# Reading a nanobody interface on the ribonuclease VapC

The starting design is a nanobody set against a largely helical face of its target, the ribonuclease VapC from Planctomycetota.

Target sequence: MSDVVVDSSVVAKWFAPEPNSVKARRLLKDVPAAGDRLVILDLAFAEVANAIWNKHRRKLMTRAEAEGSIANLLNSPLHAESAARLLKSAFEIAVKYDRAVYDAMFVALAHDLGIKGVTADEPLYNTTHADFPQIMLLRNWP

Starting nanobody: QVQLQESGGGLVQAGGSLRLSCAASGNPYAINNVGWYRQAPGKEREFVAAILLFDIEAYADSVKGRFTISRDNAKNTVYLQMNSLKPEDTAVYYCASLRTGYWGQGTQVTVSS

Here is the predicted structure of the unmutated complex.
Amino acid sequence: MSDVVVDSSVVAKWFAPEPNSVKARRLLKDVPAAGDRLVILDLAFAEVANAIWNKHRRKLMTRAEAEGSIANLLNSPLHAESAARLLKSAFEIAVKYDRAVYDAMFVALAHDLGIKGVTADEPLYNTTHADFPQIMLLRNWP
Amino acid sequence: QVQLQESGGGLVQAGGSLRLSCAASGNPYAINNVGWYRQAPGKEREFVAAILLFDIEAYADSVKGRFTISRDNAKNTVYLQMNSLKPEDTAVYYCASLRTGYWGQGTQVTVSS
């Protein structure tokens, strides 16, 4: 097994109730067990934090639960890569596939590193998978 | 600023047990994601076990069923209980923060036949 790129859609599921967290937490277990790293874009931390904030704002999470989730996110075993170094290639992907640049950055990272990228975003997978076969849906993680 | 200190290594006969400790200082979250690694002379460092967020435990196949990782938040310490030890478990054992990449200094485990 190699290092694995994950996006914010995967990491956000760590904080979801079962059964929705099961596959994401299995990925969290399996990659370090192989001696490898989970890789993420630095900007994805803000995306996950925003998802946590929205749950709290909508009364789906107490403040204490949301603060605990932020602390877990900050202390998680994620190796952060700079989004800025991928900007040119991400922009080219965004134009080609009509996707937001921040979605294209996930694809660009997996391509740049030559490793698997796992996402829970099915539309992103469906539009990019043919040209980027290293992109995998979370639900297909063994 | 995070410091990790291993202890509990030593000499033990095959079939015996040891418990390693990884004590963290500086940051109360330092033990949230701790891995144990080992390195035998002339070999590359290899993964042994990890304890992660949500109390998820991960083990290398070579130690599964024999080693148990645990965490004591009050003592800011991670433990590796090593049972049914074999001579091939002989190595320097390191704990590491999987978030920061900081490593302890290592503790020697020697298993004699």
């Amino acid at each position: 097994m190699s290092d694995v790129v994950v996006d914010s859609s995967v990491v956000a599921k760590w904080f979801a109730p079962e059964p929705n967290s099961v596959k994401a937490r299995r990925l969290l277990k399996d990659v370090p067990a192989a001696g490898d790293r989970l890789v993420i874009l630095d900007l994805a931390f803000a995306e996950v934090a925003n998802a946590i904030w929205n749950k709290h704002r909508r009364k789906l999470m107490t403040r204490a639960e949301a603060e605990g989730s932020i602390a877990n996110l900050l202390n998680s075993p994620l190796h952060a890569e700079s989004a800025a170094r991928l900007l040119k290639s991400a922009f080219e992907i965004a134009v080609k596939y009509d996707r937001a640049v921040y979605d294209a950055m996930f694809v660009a990272l997996a391509h740049d590193l030559g490793i698997k990228g796992v996402t829970a975003d099915e539309p992103l997978y469906n539009t990019t998978h043919a040209d980027f076969p290293q992109i995998m849906l979370l639900r297909n993680w063994p | 600023q995070v410091q990790l200190q291993e202890s509990g290594g030593g000499l033990v006969q095959a079939g015996g047990s040891l418990r390693l400790s990884c004590a963290a200082s500086g940051n109360p979250y330092a033990i949230n994601n701790v891995g144990w690694y080992r390195q035998a002379p002339g070999k590359e460092r290899e993964f042994v076990a990890a304890i992660l967020l949500f109390d998820i435990e991960a083990y290398a196949d070579s130690v599964k069923g024999r080693f148990t990782i645990s965490r004591d938040n009050a003592k800011n310490t991670v433990y590796l209980q090593m049972n049914s030890l074999k001579p091939e478990d002989t190595a320097v054992y390191y704990c590491a923060s999987l978030r920061t990449g900081y490593w302890g200094q290592g503790t020697q485990v020697t298993v004699s036949s």

Numbering runs sequentially along each chain, without an antibody scheme. All structures and binding changes here come from computer prediction, with nothing measured at the bench.

The binder's CDR2 loop lays Leu52, Leu53, Phe54 and Ile56 across a mostly hydrophobic target patch that includes Trp14, Phe15 and Leu28. Binder Tyr29 (CDR1) and Arg99 (CDR3) rest on target Asn75, whose backbone hydrogen-bonds to binder Asn33. The binder's framework Phe47 lies over target Pro32, Ala33 and Gly35. This design is the first running best.

## Y29M, L52I, R99K

Q: What follows from Y29M, L52I and R99K, one in each binding loop?

A: The design underperforms in silico, so the starting design stays. Met29 still touches target Asn75, Ile52 adds target Pro77, and Lys99 trades packing on Asn75 for a hydrogen bond to the target's Leu74 backbone. However, binder Phe54 loses target Trp14 and Leu28, which may outweigh those gains.

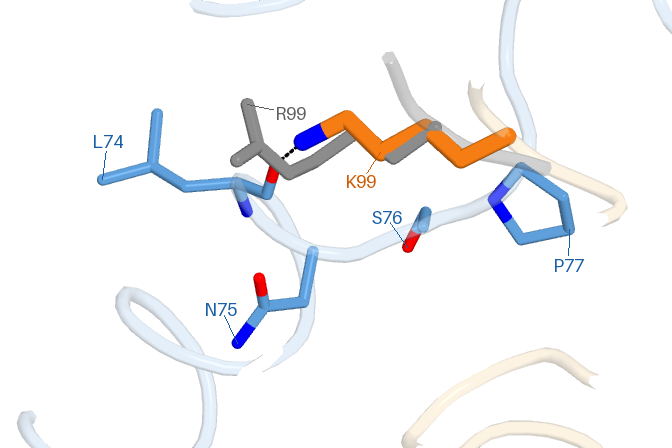
R99K near target Leu74 and Asn75, with the old side chain gray, the new one orange and target residues blue. Throughout, dashed lines are the polar contacts of just the one model drawn; only those that persist from model to model count as bonds in the text.

## F54Y, Y59N, L98Q

Q: How do the more polar side chains of F54Y, Y59N and L98Q fare?

A: They are expected to hurt badly and are dropped. No reliable pose emerges. Binder Tyr59 and Leu98 only grazed the target, whereas Phe54 nestled against target Trp14, Phe15 and Leu28, where an added hydroxyl might be costly to bury.

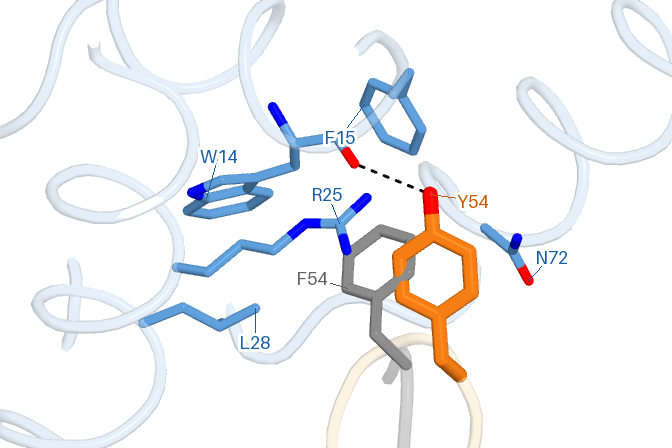
F54Y beside target Trp14, Phe15, Arg25 and Leu28.

## L53I, R99K

Q: What happens when L53I is paired with R99K?

A: The pair outperforms the starting design in silico and becomes the running best. Ile53 keeps target Trp14 and Ser76 and exchanges Asn72 for the more hydrophobic Leu28 and Pro77. Lys99 hydrogen-bonds to the target backbone at Leu74 and Ser76, where carbonyl oxygens would suit its charged amine. Either mutation could be responsible.

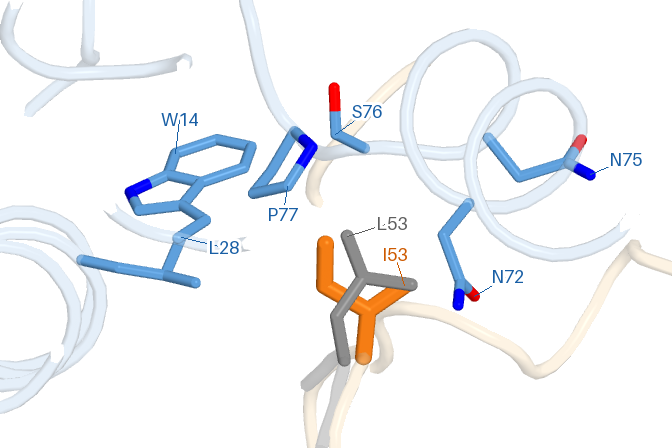
L53I among target Trp14, Leu28, Ser76 and Pro77.

## Y29N, F54L, G101W

Q: What if Y29N and F54L remove aromatic rings while G101W adds one?

A: This is predicted to stabilize the complex, and all three mutations carry forward. Asn29 only brushes target Asn75, and Leu54 keeps Trp14, Phe15 and Asn72 while releasing Arg25 and Leu28. Where glycine made no lasting contact, Trp101 in CDR3 covers target Pro32, Gly35 and Arg37, plausibly widening the interface. Hydrogen bonds also appear from binder Asn32 to target Asn75 and from framework Tyr37 to the target's Pro32 backbone.

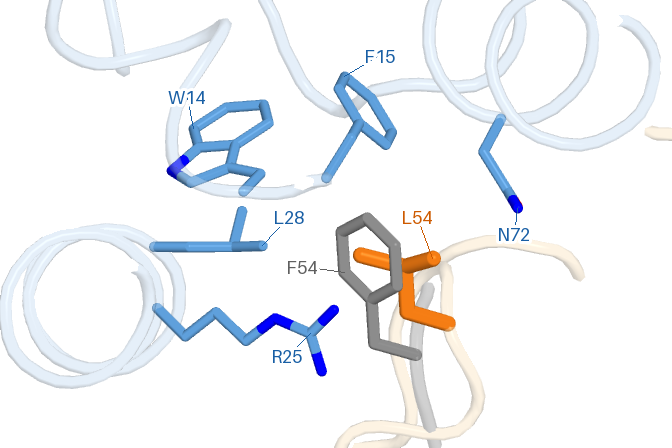
F54L next to target Trp14, Phe15 and Asn72.

## I53Y, L54Q, A58G

Q: How does CDR2 respond to I53Y, L54Q and A58G?

A: A large destabilization is predicted, with no dependable pose, and the running best stands. Gln54 brings a polar amide where leucine met target Trp14 and Phe15, Tyr53 may crowd its site, and Gly58 lacks the methyl that touched target Lys29.

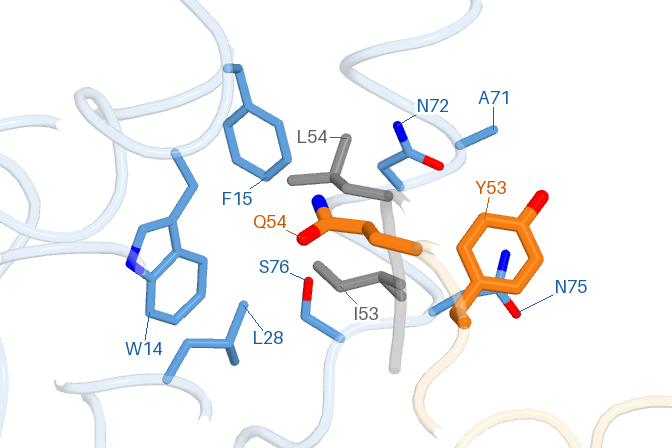
I53Y and L54Q near target Trp14, Phe15 and Asn72.

## N29Y, N32F, W101R

Q: What do N29Y and N32F in CDR1 do alongside W101R?

A: They are expected to hurt, so none is kept. Tyr29 remains marginal, and Phe32 touches target Asn75 without asparagine's hydrogen bond. Arg101 bonds to the target's Gly35 backbone but gives up tryptophan's broad packing, perhaps a poor exchange.

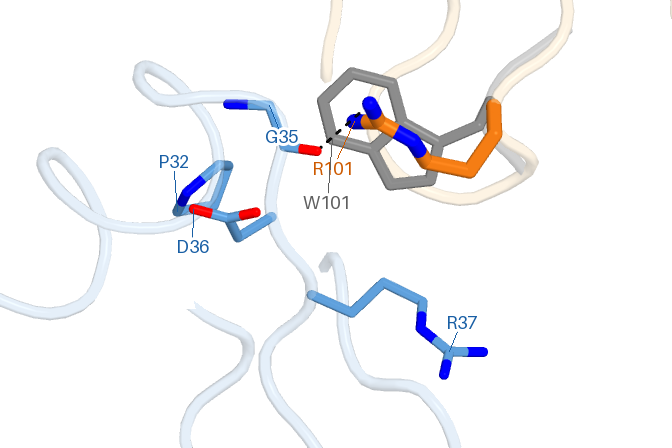
W101R by target Pro32, Gly35, Asp36 and Arg37.

## I53Y, L98I, W101D

Q: How does I53Y do in the company of L98I and W101D?

A: This design underperforms severely in silico, yields no trustworthy pose and is discarded. Binder Leu98 and Trp101 both leaned on target Pro32, and a small, charged aspartate is unlikely to replace the indole's surface. Tyr53 again may be too bulky.

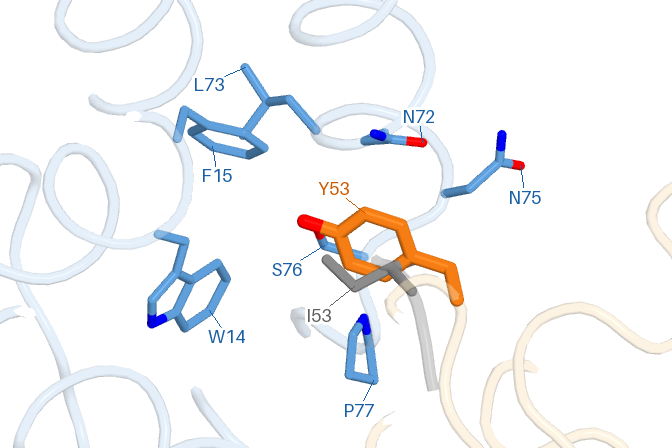
I53Y with target Trp14, Phe15, Asn72 and Ser76.

## L54F, K99R, W101G

Q: What if L54F, K99R and W101G restore the starting residues?

A: The reversal is predicted to destabilize the complex, and the running best holds. Phe54 regains target Arg25 and Leu28, but Arg99 lacks lysine's bond to target Leu74, Gly101 makes no stable contact, and binder Leu98 leaves target Pro32. CDR3's grip seems to matter more than the recovered packing.

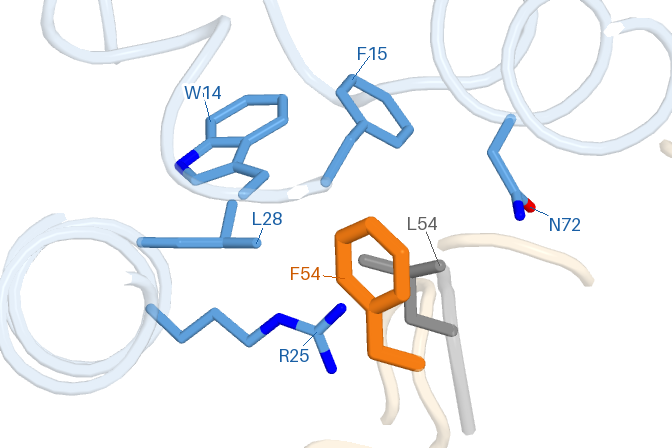
L54F amid target Trp14, Phe15, Arg25 and Leu28.

## N33K, I53L, L98Y

Q: Where do N33K, I53L and L98Y take the design?

A: They are expected to hurt greatly and are left behind, with the pose uncertain. Leu53 was tolerated at the start, so suspicion falls on Lys33, replacing the asparagine bonded to the target's Asn75 backbone, and on the bulky Tyr98.

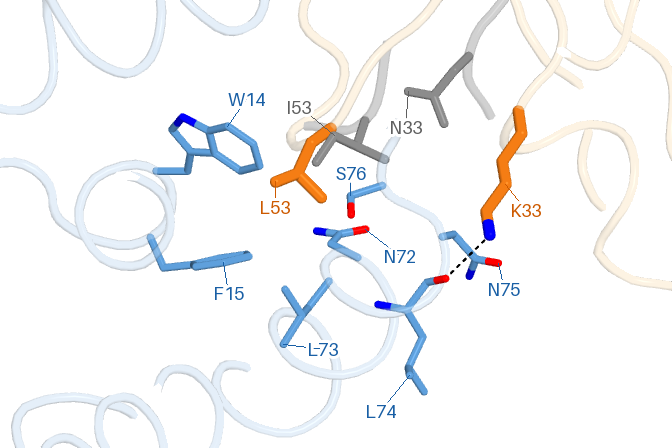
I53L and N33K near target Trp14, Asn72 and Asn75.

## N33R, L52I, I56V

Q: What comes of N33R with the subtler L52I and I56V?

A: Strong destabilization is predicted, no convincing pose forms, and the running best remains. Arginine may be too long for Asn33's link to target Asn75. The other mutations reshape side chains that lay along target Arg25, Leu28 and Lys29.

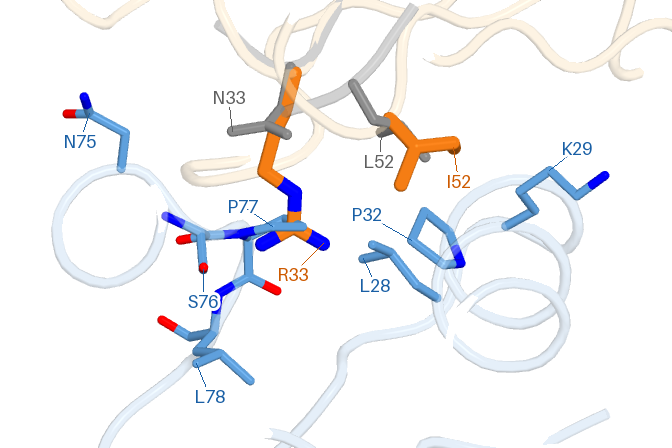
N33R and L52I, overlaid on the earlier design's pose, near target Leu28, Lys29, Asn75 and Pro77.

## I53F, L54F, L98W

Q: What do the aromatic rings of I53F, L54F and L98W bring?

A: The design underperforms by a wide margin in silico and is set aside. Phe53 reaches target Trp14 but loses Asn75, Phe54 shifts off Trp14 and Asn72, and Trp98 meets target Pro77 instead of Pro32. Binder Asn32 also loses target Asn75, suggesting that the added bulk displaces neighboring contacts.

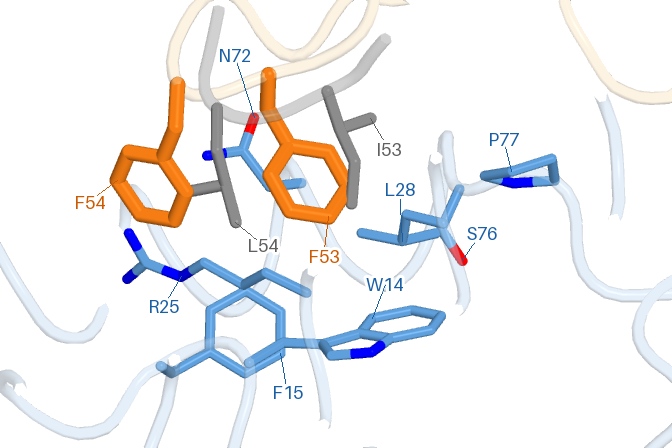
I53F and L54F beside target Trp14, Phe15, Arg25 and Leu28.

## N32E, N33F, L52Q

Q: How does the interface take N32E, N33F and L52Q?

A: They are expected to hurt severely and go no further, and the pose is unresolved. Both binder asparagines that bonded to target Asn75 are gone, and polar Gln52 seems a poor partner for target Leu28.

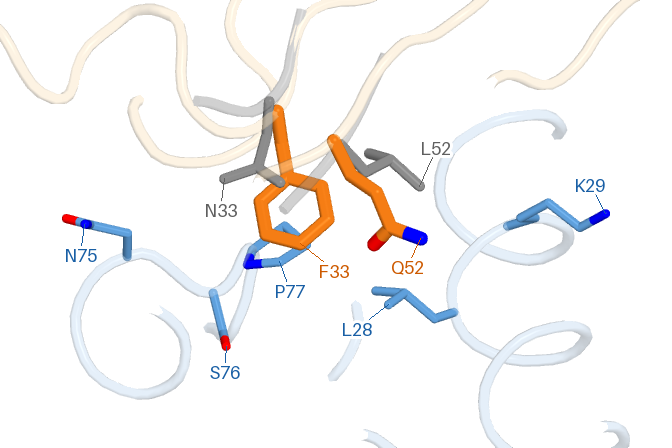
N33F and L52Q, placed on the earlier design's pose, near target Leu28, Lys29 and Asn75.

## L52I, L98A, T100V

Q: What is the effect of the aliphatic set L52I, L98A and T100V?

A: It is predicted to destabilize the complex greatly and is not adopted. With no reliable pose, the cause is unclear. Ala98 may fall short of target Pro32, and Ile52 may fit target Leu28 and Lys29 less well; binder Thr100 had only skimmed target Arg37.

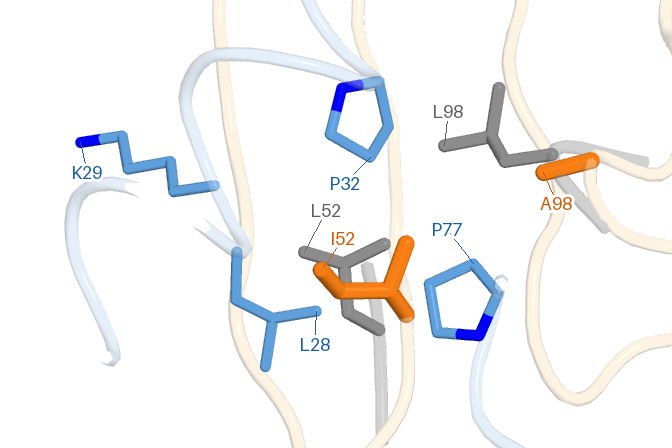
L52I and L98A by target Leu28, Lys29, Pro32 and Pro77.

## N32F, L54F, W101R

Q: What if N32F and W101R are joined by L54F?

A: The design underperforms in silico, leaving the running best in place. Phe54 again adds target Arg25 and Leu28, but Phe32 cannot hydrogen-bond to Asn75 and Arg101 scarcely reaches Gly35. Binder Tyr37 also loses its bond to target Pro32, so that edge appears to loosen.

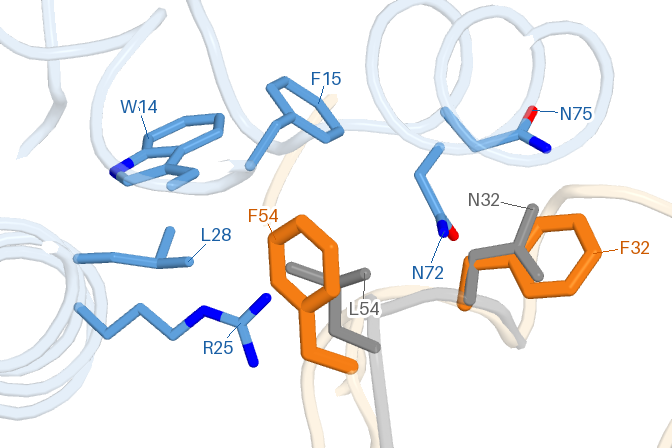
L54F and N32F with target Trp14, Phe15, Leu28 and Asn75.

## N32K, N33Q, E57G

Q: How do N32K, N33Q and E57G compare with the running best?

A: They are expected to hurt substantially, produce no credible pose and are dropped. Binder Glu57 hardly touched target Lys29. Gln33 keeps an amide but is longer than asparagine, so, with Lys32, it may upset the bonding to target Asn75.

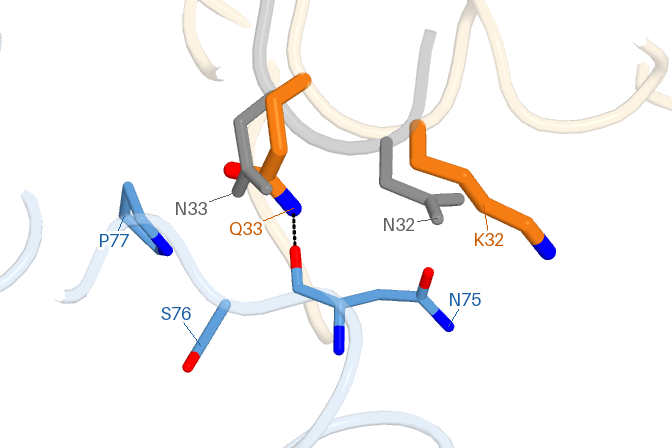
N33Q and N32K near target Asn75, Ser76 and Pro77.

## I31T, N32Y, L52F

Q: What results from combining I31T, N32Y and L52F?

A: The combination is predicted to stabilize the complex and becomes the running best. Position 31 stays without a steady contact, and Tyr32 packs on target Asn75, so the lost hydrogen bond there is evidently dispensable. Phe52 keeps target Leu28 and Lys29 and extends to Pro32, a natural partner for an aromatic ring. Binder Leu54 also gains a backbone hydrogen bond to target Asn72. No single mutation can be credited.

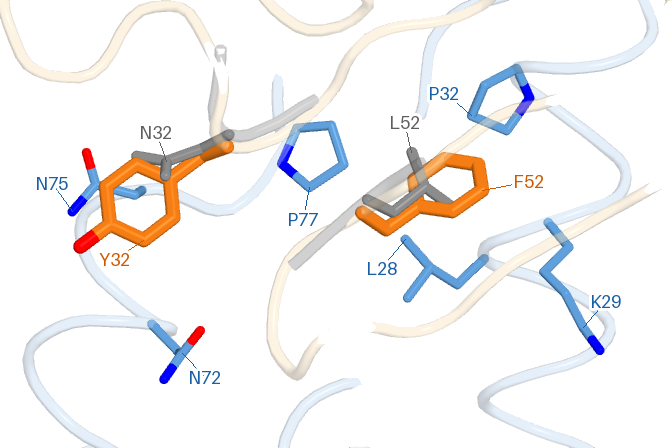
L52F and N32Y against target Leu28, Lys29, Pro32 and Asn75.

## F52I, K99R, W101R

Q: What happens with F52I and the arginines of K99R and W101R?

A: The design underperforms heavily in silico and is not kept. Ile52 retains only target Leu28, Arg99 loses the bond to target Leu74, and binder Leu54 loses its bond to Asn72. Arg101 engages target Gly35, Asp36 and Arg37, but both it and Ile52 leave Pro32, a possible reason for the drop.

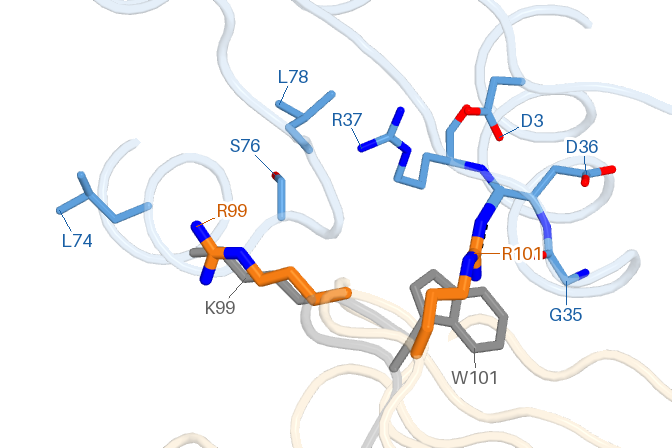
W101R and K99R near target Gly35, Asp36, Arg37 and Leu74.

## What this target wants from a binder

The best design overall carries Y29N, I31T, N32Y, L52F, L53I, F54L, R99K and G101W. It far outperforms the starting design in silico, with a confidently modelled interface.

Final nanobody: QVQLQESGGGLVQAGGSLRLSCAASGNPNATYNVGWYRQAPGKEREFVAAIFILDIEAYADSVKGRFTISRDNAKNTVYLQMNSLKPEDTAVYYCASLKTWYWGQGTQVTVSS

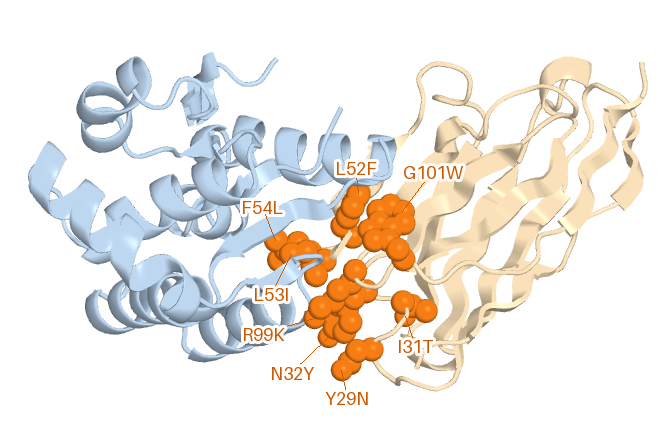
The final complex, with the target pale blue, the binder pale orange and side chains that differ from the start as orange spheres.

Because mutations came in groups, these preferences are inferences. The predictions favor a hydrophobic CDR2: Phe52 across target Leu28, Lys29 and Pro32, the smaller Ile53 and Leu54 around target Trp14 and Asn72, and Ile56 along target Arg25 and Lys29. In CDR3, they favor Leu98 and a broad Trp101 on target Pro32, with Lys99 bonding to the target's Leu74 backbone. In CDR1, they favor a short Asn33 bonding to the target's Asn75 backbone, with Tyr32 packed alongside.

They disfavor designs with isoleucine or glutamine at binder position 52, an aromatic ring at 53, or a polar group at 54. Every design that replaces Asn33, Leu98 or Trp101 also underperforms in silico, so those are the side chains to preserve.